A tyrosine on one of the target's helices was the most distinctive residue of this site, an aromatic ring a short way from a patch of lysine and arginine. The target was an ArnR1-like winged helix-turn-helix domain-containing protein from a Candidatus Bathyarchaeota archaeon, and the binder was a nanobody. Every structure and binding verdict here was computed, not measured.

Target sequence: MTRRTRAEVILNILTLASNGVTKTRLMYHCNMNYMHFNRYLKELLEAELIQELKTNSAEGIIRKYKTTEKGMQLVEILRKAKEYINI

Starting nanobody: QVQLQESGGGLEQPGGSLRLSCATSGVISSIIEIGWYRQAPGKQRELVATFDIDGNTDYADFVEGRFTISRDNAKNTVYLQMNGLRPEDTAVYYCHADLDDARRDIDLEYWGQGTQVTVSS

The two are predicted to dock like this:
């Protein structure tokens, strides 16, 4: 089903990443393929709504994504808007 | 762990062609996305092309159909065929891989050391 709005997708991503999450877990919970998810992720990173957290390890670079303070403000705005209209 | 080794860079004239290779080794079955990034002096590293586990490809807009990513699974090698080269394509090209380590709920990324592509002006 592809009837979700862009705002719903963004709200889900930012909510799921509020405490830090892997890209793989985000994609799984958002039910998206890599190409579609990477497009959203790029836009959210460029808008500084989400940030990468990188840690060097002996096994490689560990990468997670966490919603920024700006991103959490957008989450609250979208949740409030949802009380008034369907988004 | 995964290791990435690039080769095939060099000096070309505008309109020329190069084929970059990225040999992969190690636990390559965990790779969920592999591709190419580039970095010109004084610029940030930018995506060029990717190949995901489902076989989908994605290209940056500046590629404009000039580059093709492909894979030879028998050789564990990913290629970037670069045609119609322009001076603005001059950069170090890096192979990049994303891996899913589901056992520890972490994602890992690996970078090659890079291969220089220079297109004369």
């Amino acid at each position: 089903m592809t009837r979700r709005t862009r705002a719903e997708v963004i709200l889900n991503i930012l909510t799921l990443a509020s405490n830090g999450v892997t890209k793989t877990r985000l994609m799984y919970h958002c039910n998206m393929n890599y190409m579609h998810f990477n497009r959203y992720l790029k836009e959210l990173l460029e808008a500084e709504l989400i940030q990468e957290l990188k840690t060097n390890s002996a096994e490689g670079i560990i990468r997670k994504y966490k919603t920024t303070e700006k991103g959490m403000q957008l989450v609250e705005i979208l949740r409030k808007a949802k009380e008034y209209i369907n988004i | 762990q995964v290791q990435l080794q690039e080769s095939g860079g060099g000096l070309e004239q505008p309109g020329g062609s190069l084929r970059l290779s990225c040999a992969t080794s190690g636990v390559i079955s965990s790779i969920i996305e592999i591709g190419w990034y580039r970095q010109a002096p004084g610029k940030q590293r930018e995506l060029v092309a990717t190949f995901d586990i489902d076989g989908n490809t994605d290209y940056a807009d500046f590629v404009e159909g000039r580059f093709t990513i492909s894979r030879d699974n028998a050789k564990n090698t990913v290629y970037l065929q670069m045609n119609g080269l322009r001076p603005e394509d001059t950069a170090v090209y890096y192979c990049h891989a994303d891996l899913d380590d589901a056992r520890r709920d972490i994602d890992l990324e690996y970078w090659g050391q890079g291969t220089q592509v220079t297109v004369s002006s």

Numbering runs sequentially along each chain, with no antibody scheme. In the starting model, the binder's CDR1 and CDR2 rested on that tyrosine, Y34. CDR3 faced the target's K23, R25, K54 and R63, and made backbone hydrogen bonds to the strand carrying I61 and R63. Each step mutated the current lead, initially this starting design.

The D98N and L108R mutations, both in CDR3, compromised predicted affinity. The binder's D98 had formed salt bridges with the target's K23 and R63, while L108 had lain against its E59, G60 and I62. The variant could not be placed reliably, so its contacts were unknown. Removing an acid and adding a base plausibly suited this positive surface poorly.

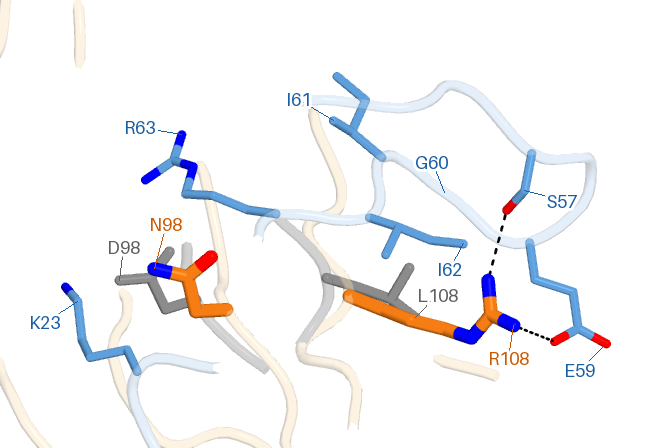
L108R and D98N near the target's K23, I62 and R63, with old side chains gray, new ones orange and target residues blue. Throughout, dashed lines are the polar contacts of just the one model drawn; the text goes by what most predictions agree on, which may be fewer bonds.

Predicted affinity after S29Y in CDR1 and L108F improved, and this variant became the current lead. Serine had made no lasting contact, whereas Y29 reached the target's E59 with a hydrogen bond. F108 covered the same patch as leucine, where a flat ring may fit well over the target's G60, which has no side chain. Either mutation could have supplied the gain.

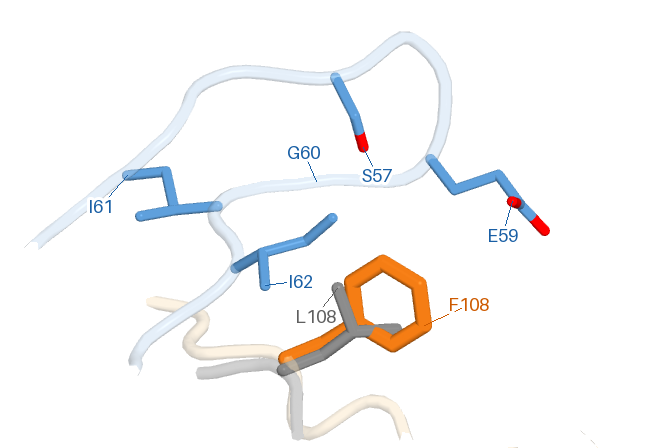
L108F beside the target's E59, G60 and I62.

With D98Y and F108G included, the binder was expected to fall far short of the current lead. No trustworthy pose emerged. The pair removed both the acid that bridged to the target's R63 and the ring over its G60 and I62, so charge pairing and packing probably suffered together.

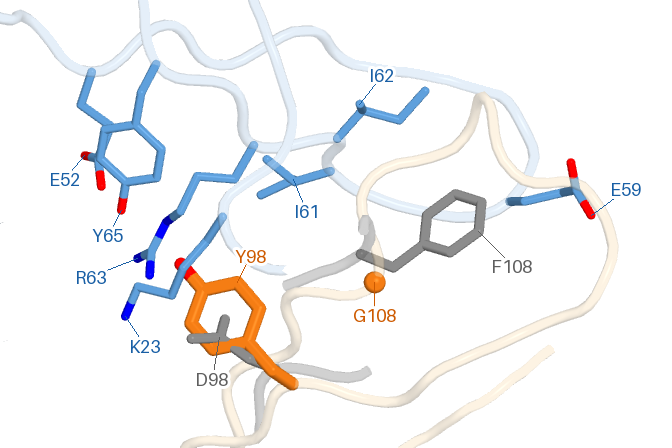
D98Y and F108G laid onto the earlier design's pose, near the target's K23, I62 and R63.

Y29R with F108Y was probably a worse binder, going by the prediction. Y108 kept the packing of phenylalanine and added a hydrogen bond to the target's E59. R29, however, only grazed E59, where tyrosine had hydrogen bonded. An opposite charge nearby did not guarantee a salt bridge, though the added hydroxyl at 108 could also have carried a cost.

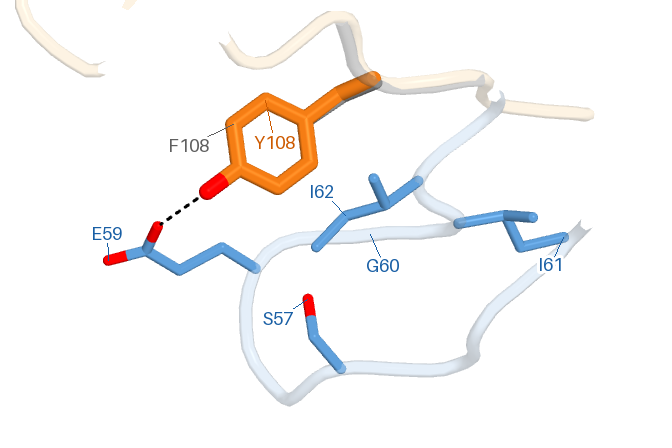
F108Y beside the target's E59, G60 and I62.

The variant with D52F in CDR2 and D100H in CDR3 was judged better in predicted binding and took over as lead. D52 had touched the target's Y34, and F52 extended that contact to M35. A phenyl ring should suit these aromatic and sulfur-bearing neighbors better than a carboxylate. H100 sat against the target's T24 as aspartate had, so F52 was the more visible explanation, although it was not tested alone.

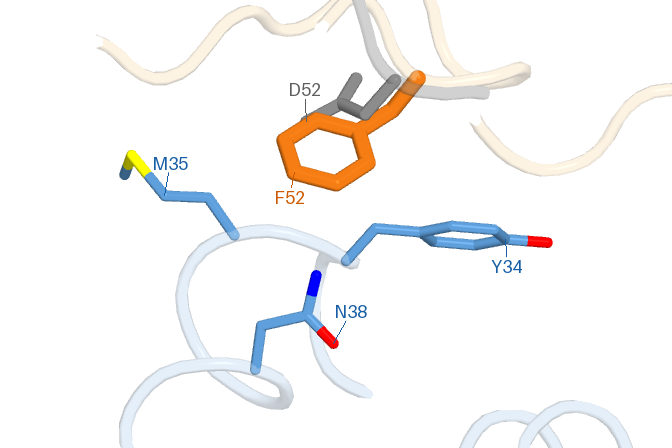
D52F beside the target's Y34, M35 and N38.

The H100N and D107Q mutations in CDR3 lowered predicted affinity. N100 still touched the target's T24. Q107 kept everything aspartate had done, including contact with the target's T22 and hydrogen bonds to its K23, T24 and R63. The contacts did not explain the drop, though an acid may be preferable at 107 because it faces backbone NH groups at the start of a helix.

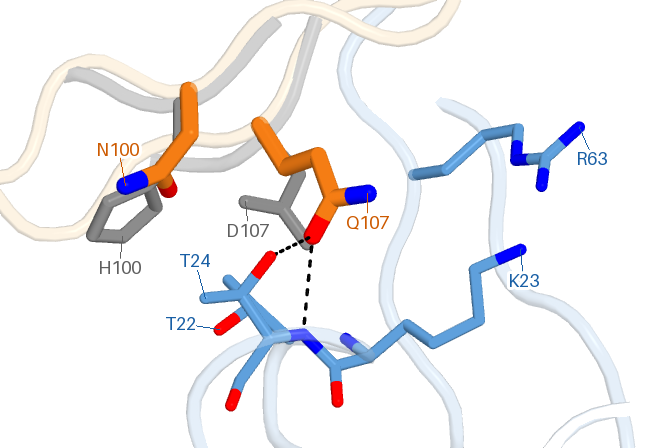
D107Q and H100N near the target's T22, K23, T24 and R63.

Modelled affinity after H100Y and E109W, both in CDR3, was sharply reduced. Y100 stayed against the target's T24. W109 kept the backbone pairing with the target's I61 and still lay on R63, but glutamate's salt bridges to K54 and R63 were gone, as was the one from the binder's D98 to R63. Bulk apparently could not stand in for charge.

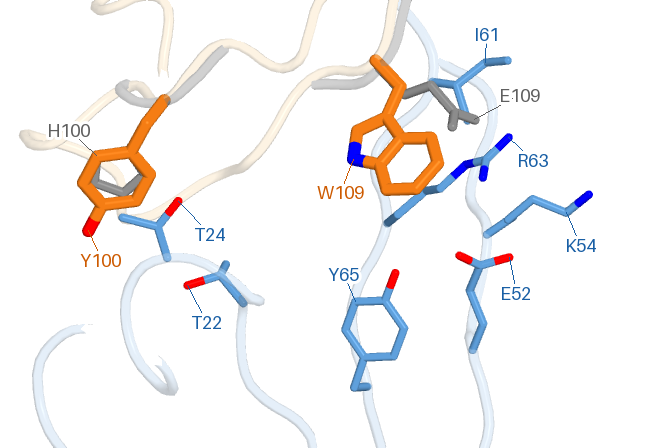
E109W and H100Y near the target's T24, K54, I61 and R63.

Carrying N56Y in CDR2 and E109D, the binder was predicted to trail the lead badly. Y56 settled against the target's N33 and M35, where asparagine had only brushed N33. D109 retained the backbone pairing and the bridge to the target's R63 but lost K54. Aspartate is one methylene shorter than glutamate, so reach probably mattered, although Y56 may have contributed.

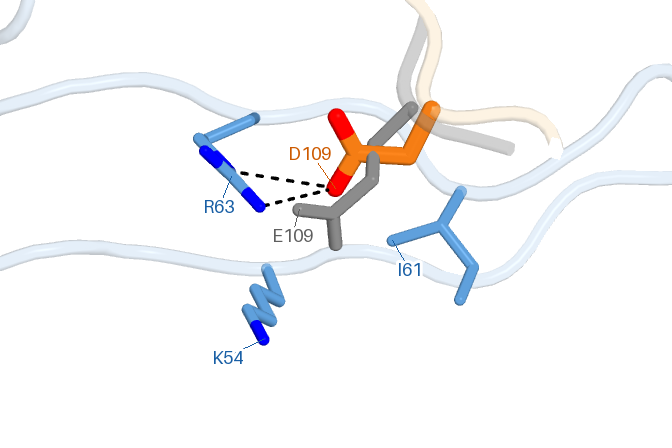
E109D beside the target's K54, I61 and R63.

H100N with A102P in CDR3 was probably a neutral change by the prediction, and the lead stayed. N100 kept contact with the target's T24 and added a hydrogen bond to it, while neither alanine nor proline at 102 engaged the target. This apparent tolerance of H100N pointed to D107Q as the likelier cause of the earlier loss.

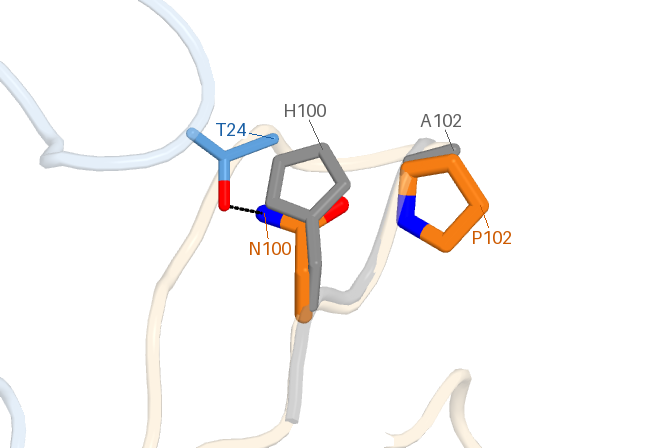
H100N and A102P, with the target's T24.

The variant with S30D in CDR1 and N56T was predicted to bind better and became the current lead. T56 rested on the target's N33 and hydrogen bonded to the backbone of M35, improving on asparagine's glancing touch. Position 30 made no stable contact before or after, though its new charge might complement the basic target from a distance. The binder's I32 also moved from the target's Y34 to T24.

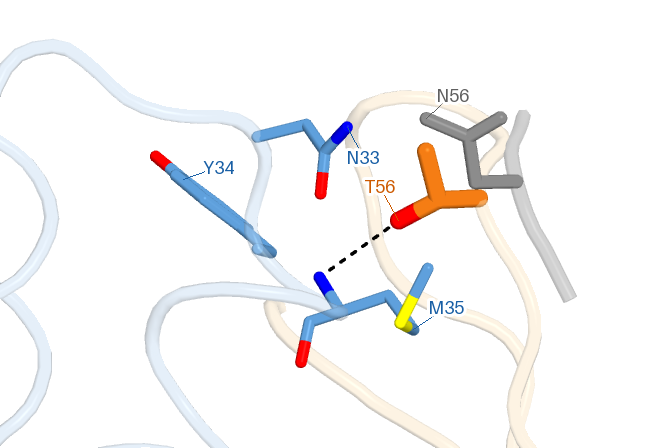
N56T beside the target's N33, Y34 and M35.

The F52V and T57F mutations in CDR2 weakened predicted binding. V52 touched only the target's Y34, whereas phenylalanine had by now spanned Y34, M35 and N38. F57 lost even threonine's faint contact with M35. Valine was probably too small to cover this helix face, and the binder's Y29 and E33 also lost their links to the target's E59 and K23.

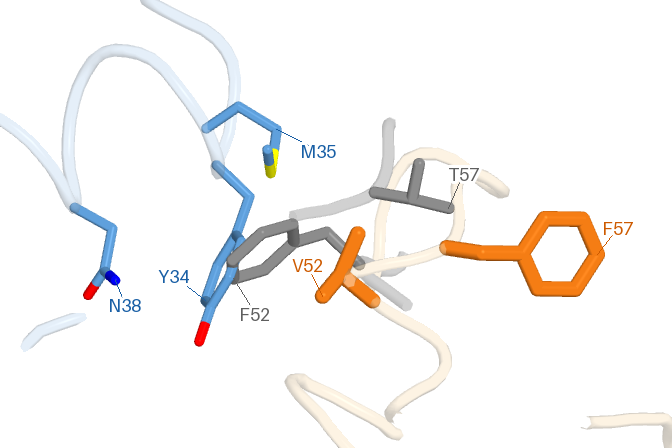
F52V and T57F near the target's Y34, M35 and N38.

Computed affinity after I53V and T56N in CDR2 was essentially unchanged, so the lead was kept. V53 touched the target's Y34 just as isoleucine had. N56 stayed on the target's N33 but gave up the hydrogen bond to M35. That bond therefore looked dispensable, which left open how much of the previous gain had come from S30D.

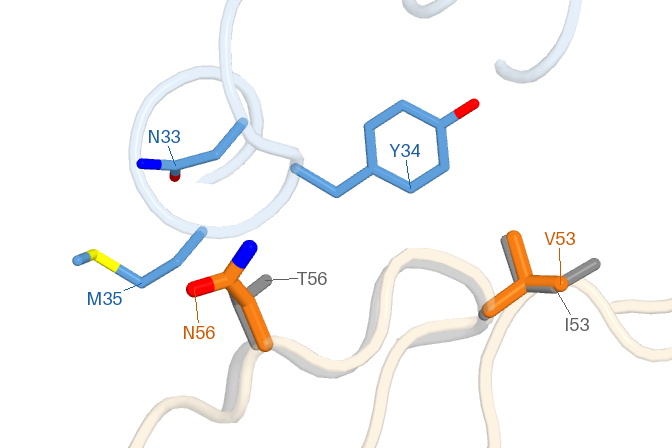
T56N and I53V near the target's N33, Y34 and M35.

With D107Y and F108S in CDR3, the binder was expected to underperform the lead by a wide margin. Y107 leaned on the target's K23 and R63 but made none of aspartate's hydrogen bonds. S108 merely skimmed the target's E59, leaving the surface phenylalanine had covered. The binder's E109 also lost its bridge to the target's K54, suggesting the disruption spread along the loop.

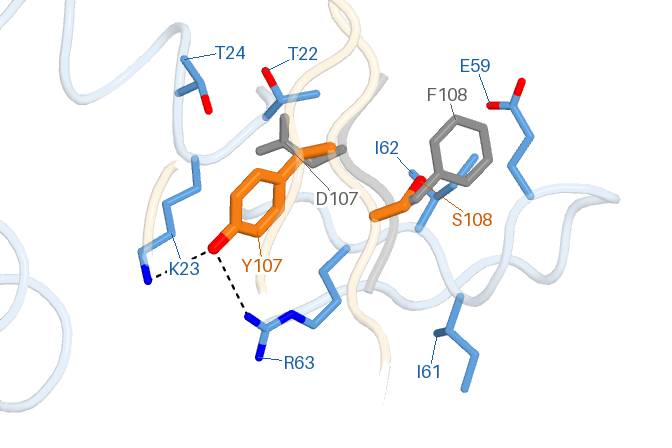
D107Y and F108S near the target's K23, T24, I62 and R63.

D58Y in CDR2 with D98P in CDR3 gave a far worse binder in the prediction. D58 had touched the target's M35 and bridged to R39, while Y58 only grazed M35 and K42. P98 lost the bridge to the target's R63 and made no lasting contact. Two acids left their arginine partners at once, and proline may also have distorted the base of the loop.

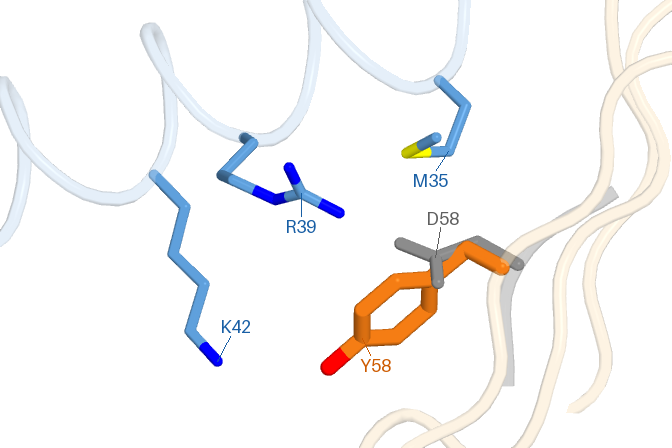
D58Y beside the target's M35, R39 and K42.

The variant with R104G and D105S in CDR3 was judged far worse in modelled binding. R104 had paired with the target's E59, and D105 had bridged to R25 and hydrogen bonded to T22. In their place, G104 made a backbone hydrogen bond to T22, and S105 only brushed T22 and K64. That evidently did not make up for the lost charge pairs, and glycine may have loosened the loop.

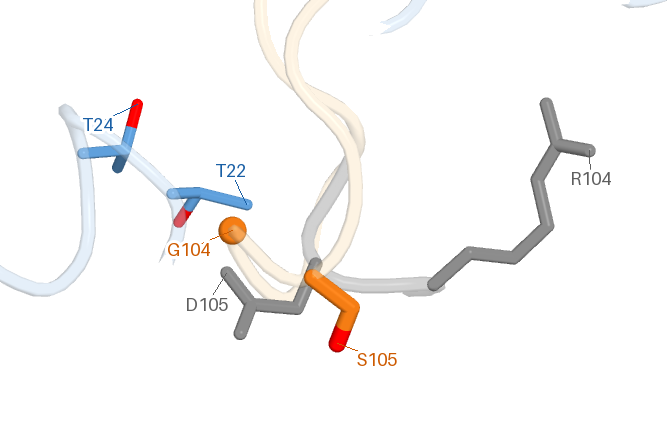
R104G and D105S near the target's T22 and T24, with the old binder laid onto the new pose.

The F108R and Y110F mutations in CDR3 reduced predicted affinity. R108 traded phenylalanine's packing for hydrogen bonds to the target's S57 and the backbone of E59. F110 lay on E59 and G60 but lacked the hydroxyl that had bonded to E59's backbone. The binder's R104 also lost its bridge to E59. The new polar contacts seemed a poor exchange.

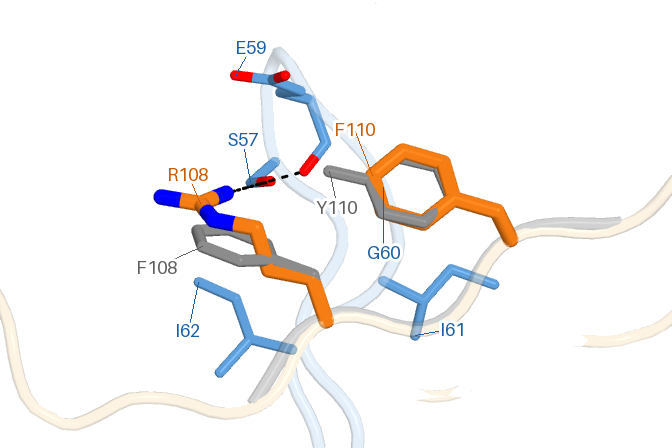
F108R and Y110F near the target's S57, E59, G60 and I62.

Predicted affinity after I32E in CDR1 and F108M was lower. E32 touched the target's T24 as isoleucine had, with no salt bridge to repay its charge. M108 made only light contact with the target's E59, I61 and I62. Being hydrophobic may not have been enough at 108, since a flexible chain offers less flat surface than a ring.

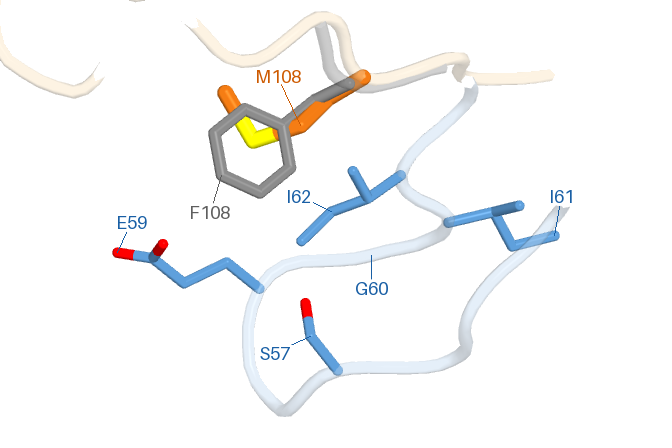
F108M beside the target's E59, I61 and I62.

With I32F in CDR1 and T56R in CDR2, the binder was predicted to lag far behind the lead. F32 added the target's Y34 to the existing T24 contact, while R56 stayed on N33 without threonine's bond to M35. The binder's F52, D54 and D58 lost links to the target's N38, Y34 and R39, respectively. Extra bulk, or a positive charge near R39, may have displaced CDR2.

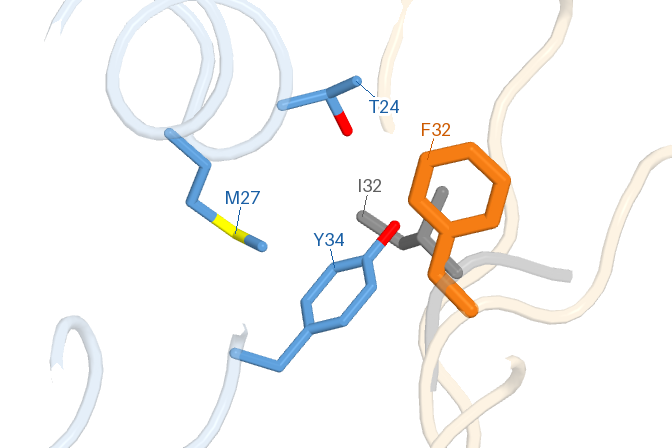
I32F beside the target's T24, M27 and Y34.

D54R in CDR2 with F108Y came out as a far worse binder in the prediction. The binder's D54 had touched the target's Y34 and hydrogen bonded to its backbone, but R54 did neither. Y108 again kept its packing and bonded to the target's E59. Since the binder's F52 and T56 also lost contacts, D54R was the likelier cause, although both variants containing F108Y had fared poorly.

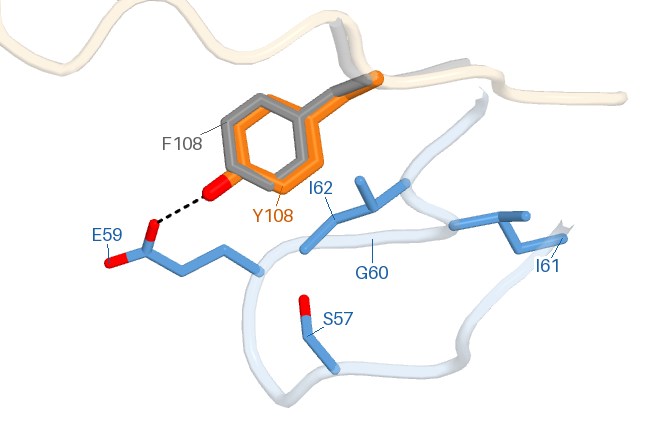
F108Y beside the target's E59, G60 and I62.

The best design overall carried S29Y, S30D, D52F, N56T, D100H and L108F. It had a confidently modelled interface and was predicted to bind far better than the start.

Final nanobody: QVQLQESGGGLEQPGGSLRLSCATSGVIYDIIEIGWYRQAPGKQRELVATFFIDGTTDYADFVEGRFTISRDNAKNTVYLQMNGLRPEDTAVYYCHADLHDARRDIDFEYWGQGTQVTVSS

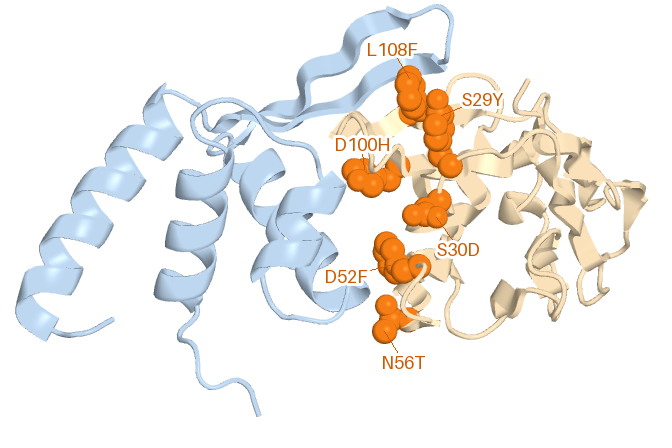
The whole final complex, with the target pale blue, the binder pale orange and side chains that differ from the start as orange spheres.

Because mutations came in pairs, the preferences at single positions remained inferences. Above all, the predictions favored acids facing the target's basic residues: the binder's D98 at R63, D105 at R25, D58 at R39, and a full-length glutamate at 109 reaching both K54 and R63. They also favored aspartate at 107 and 54, where it could hydrogen bond to the target's backbone.

For packing, they favored phenylalanine at binder position 108, over the target's G60 and I62, and at 52, across its Y34 and M35. The target's E59 was best served by the binder's Y29, R104 and Y110. Binder positions 53, 100 and 102 appeared to tolerate modest changes, and 56 accepted threonine or asparagine. The changes to avoid were removing or shortening the paired acids, shrinking either phenylalanine, and introducing arginine at 29, 54, 56 or 108.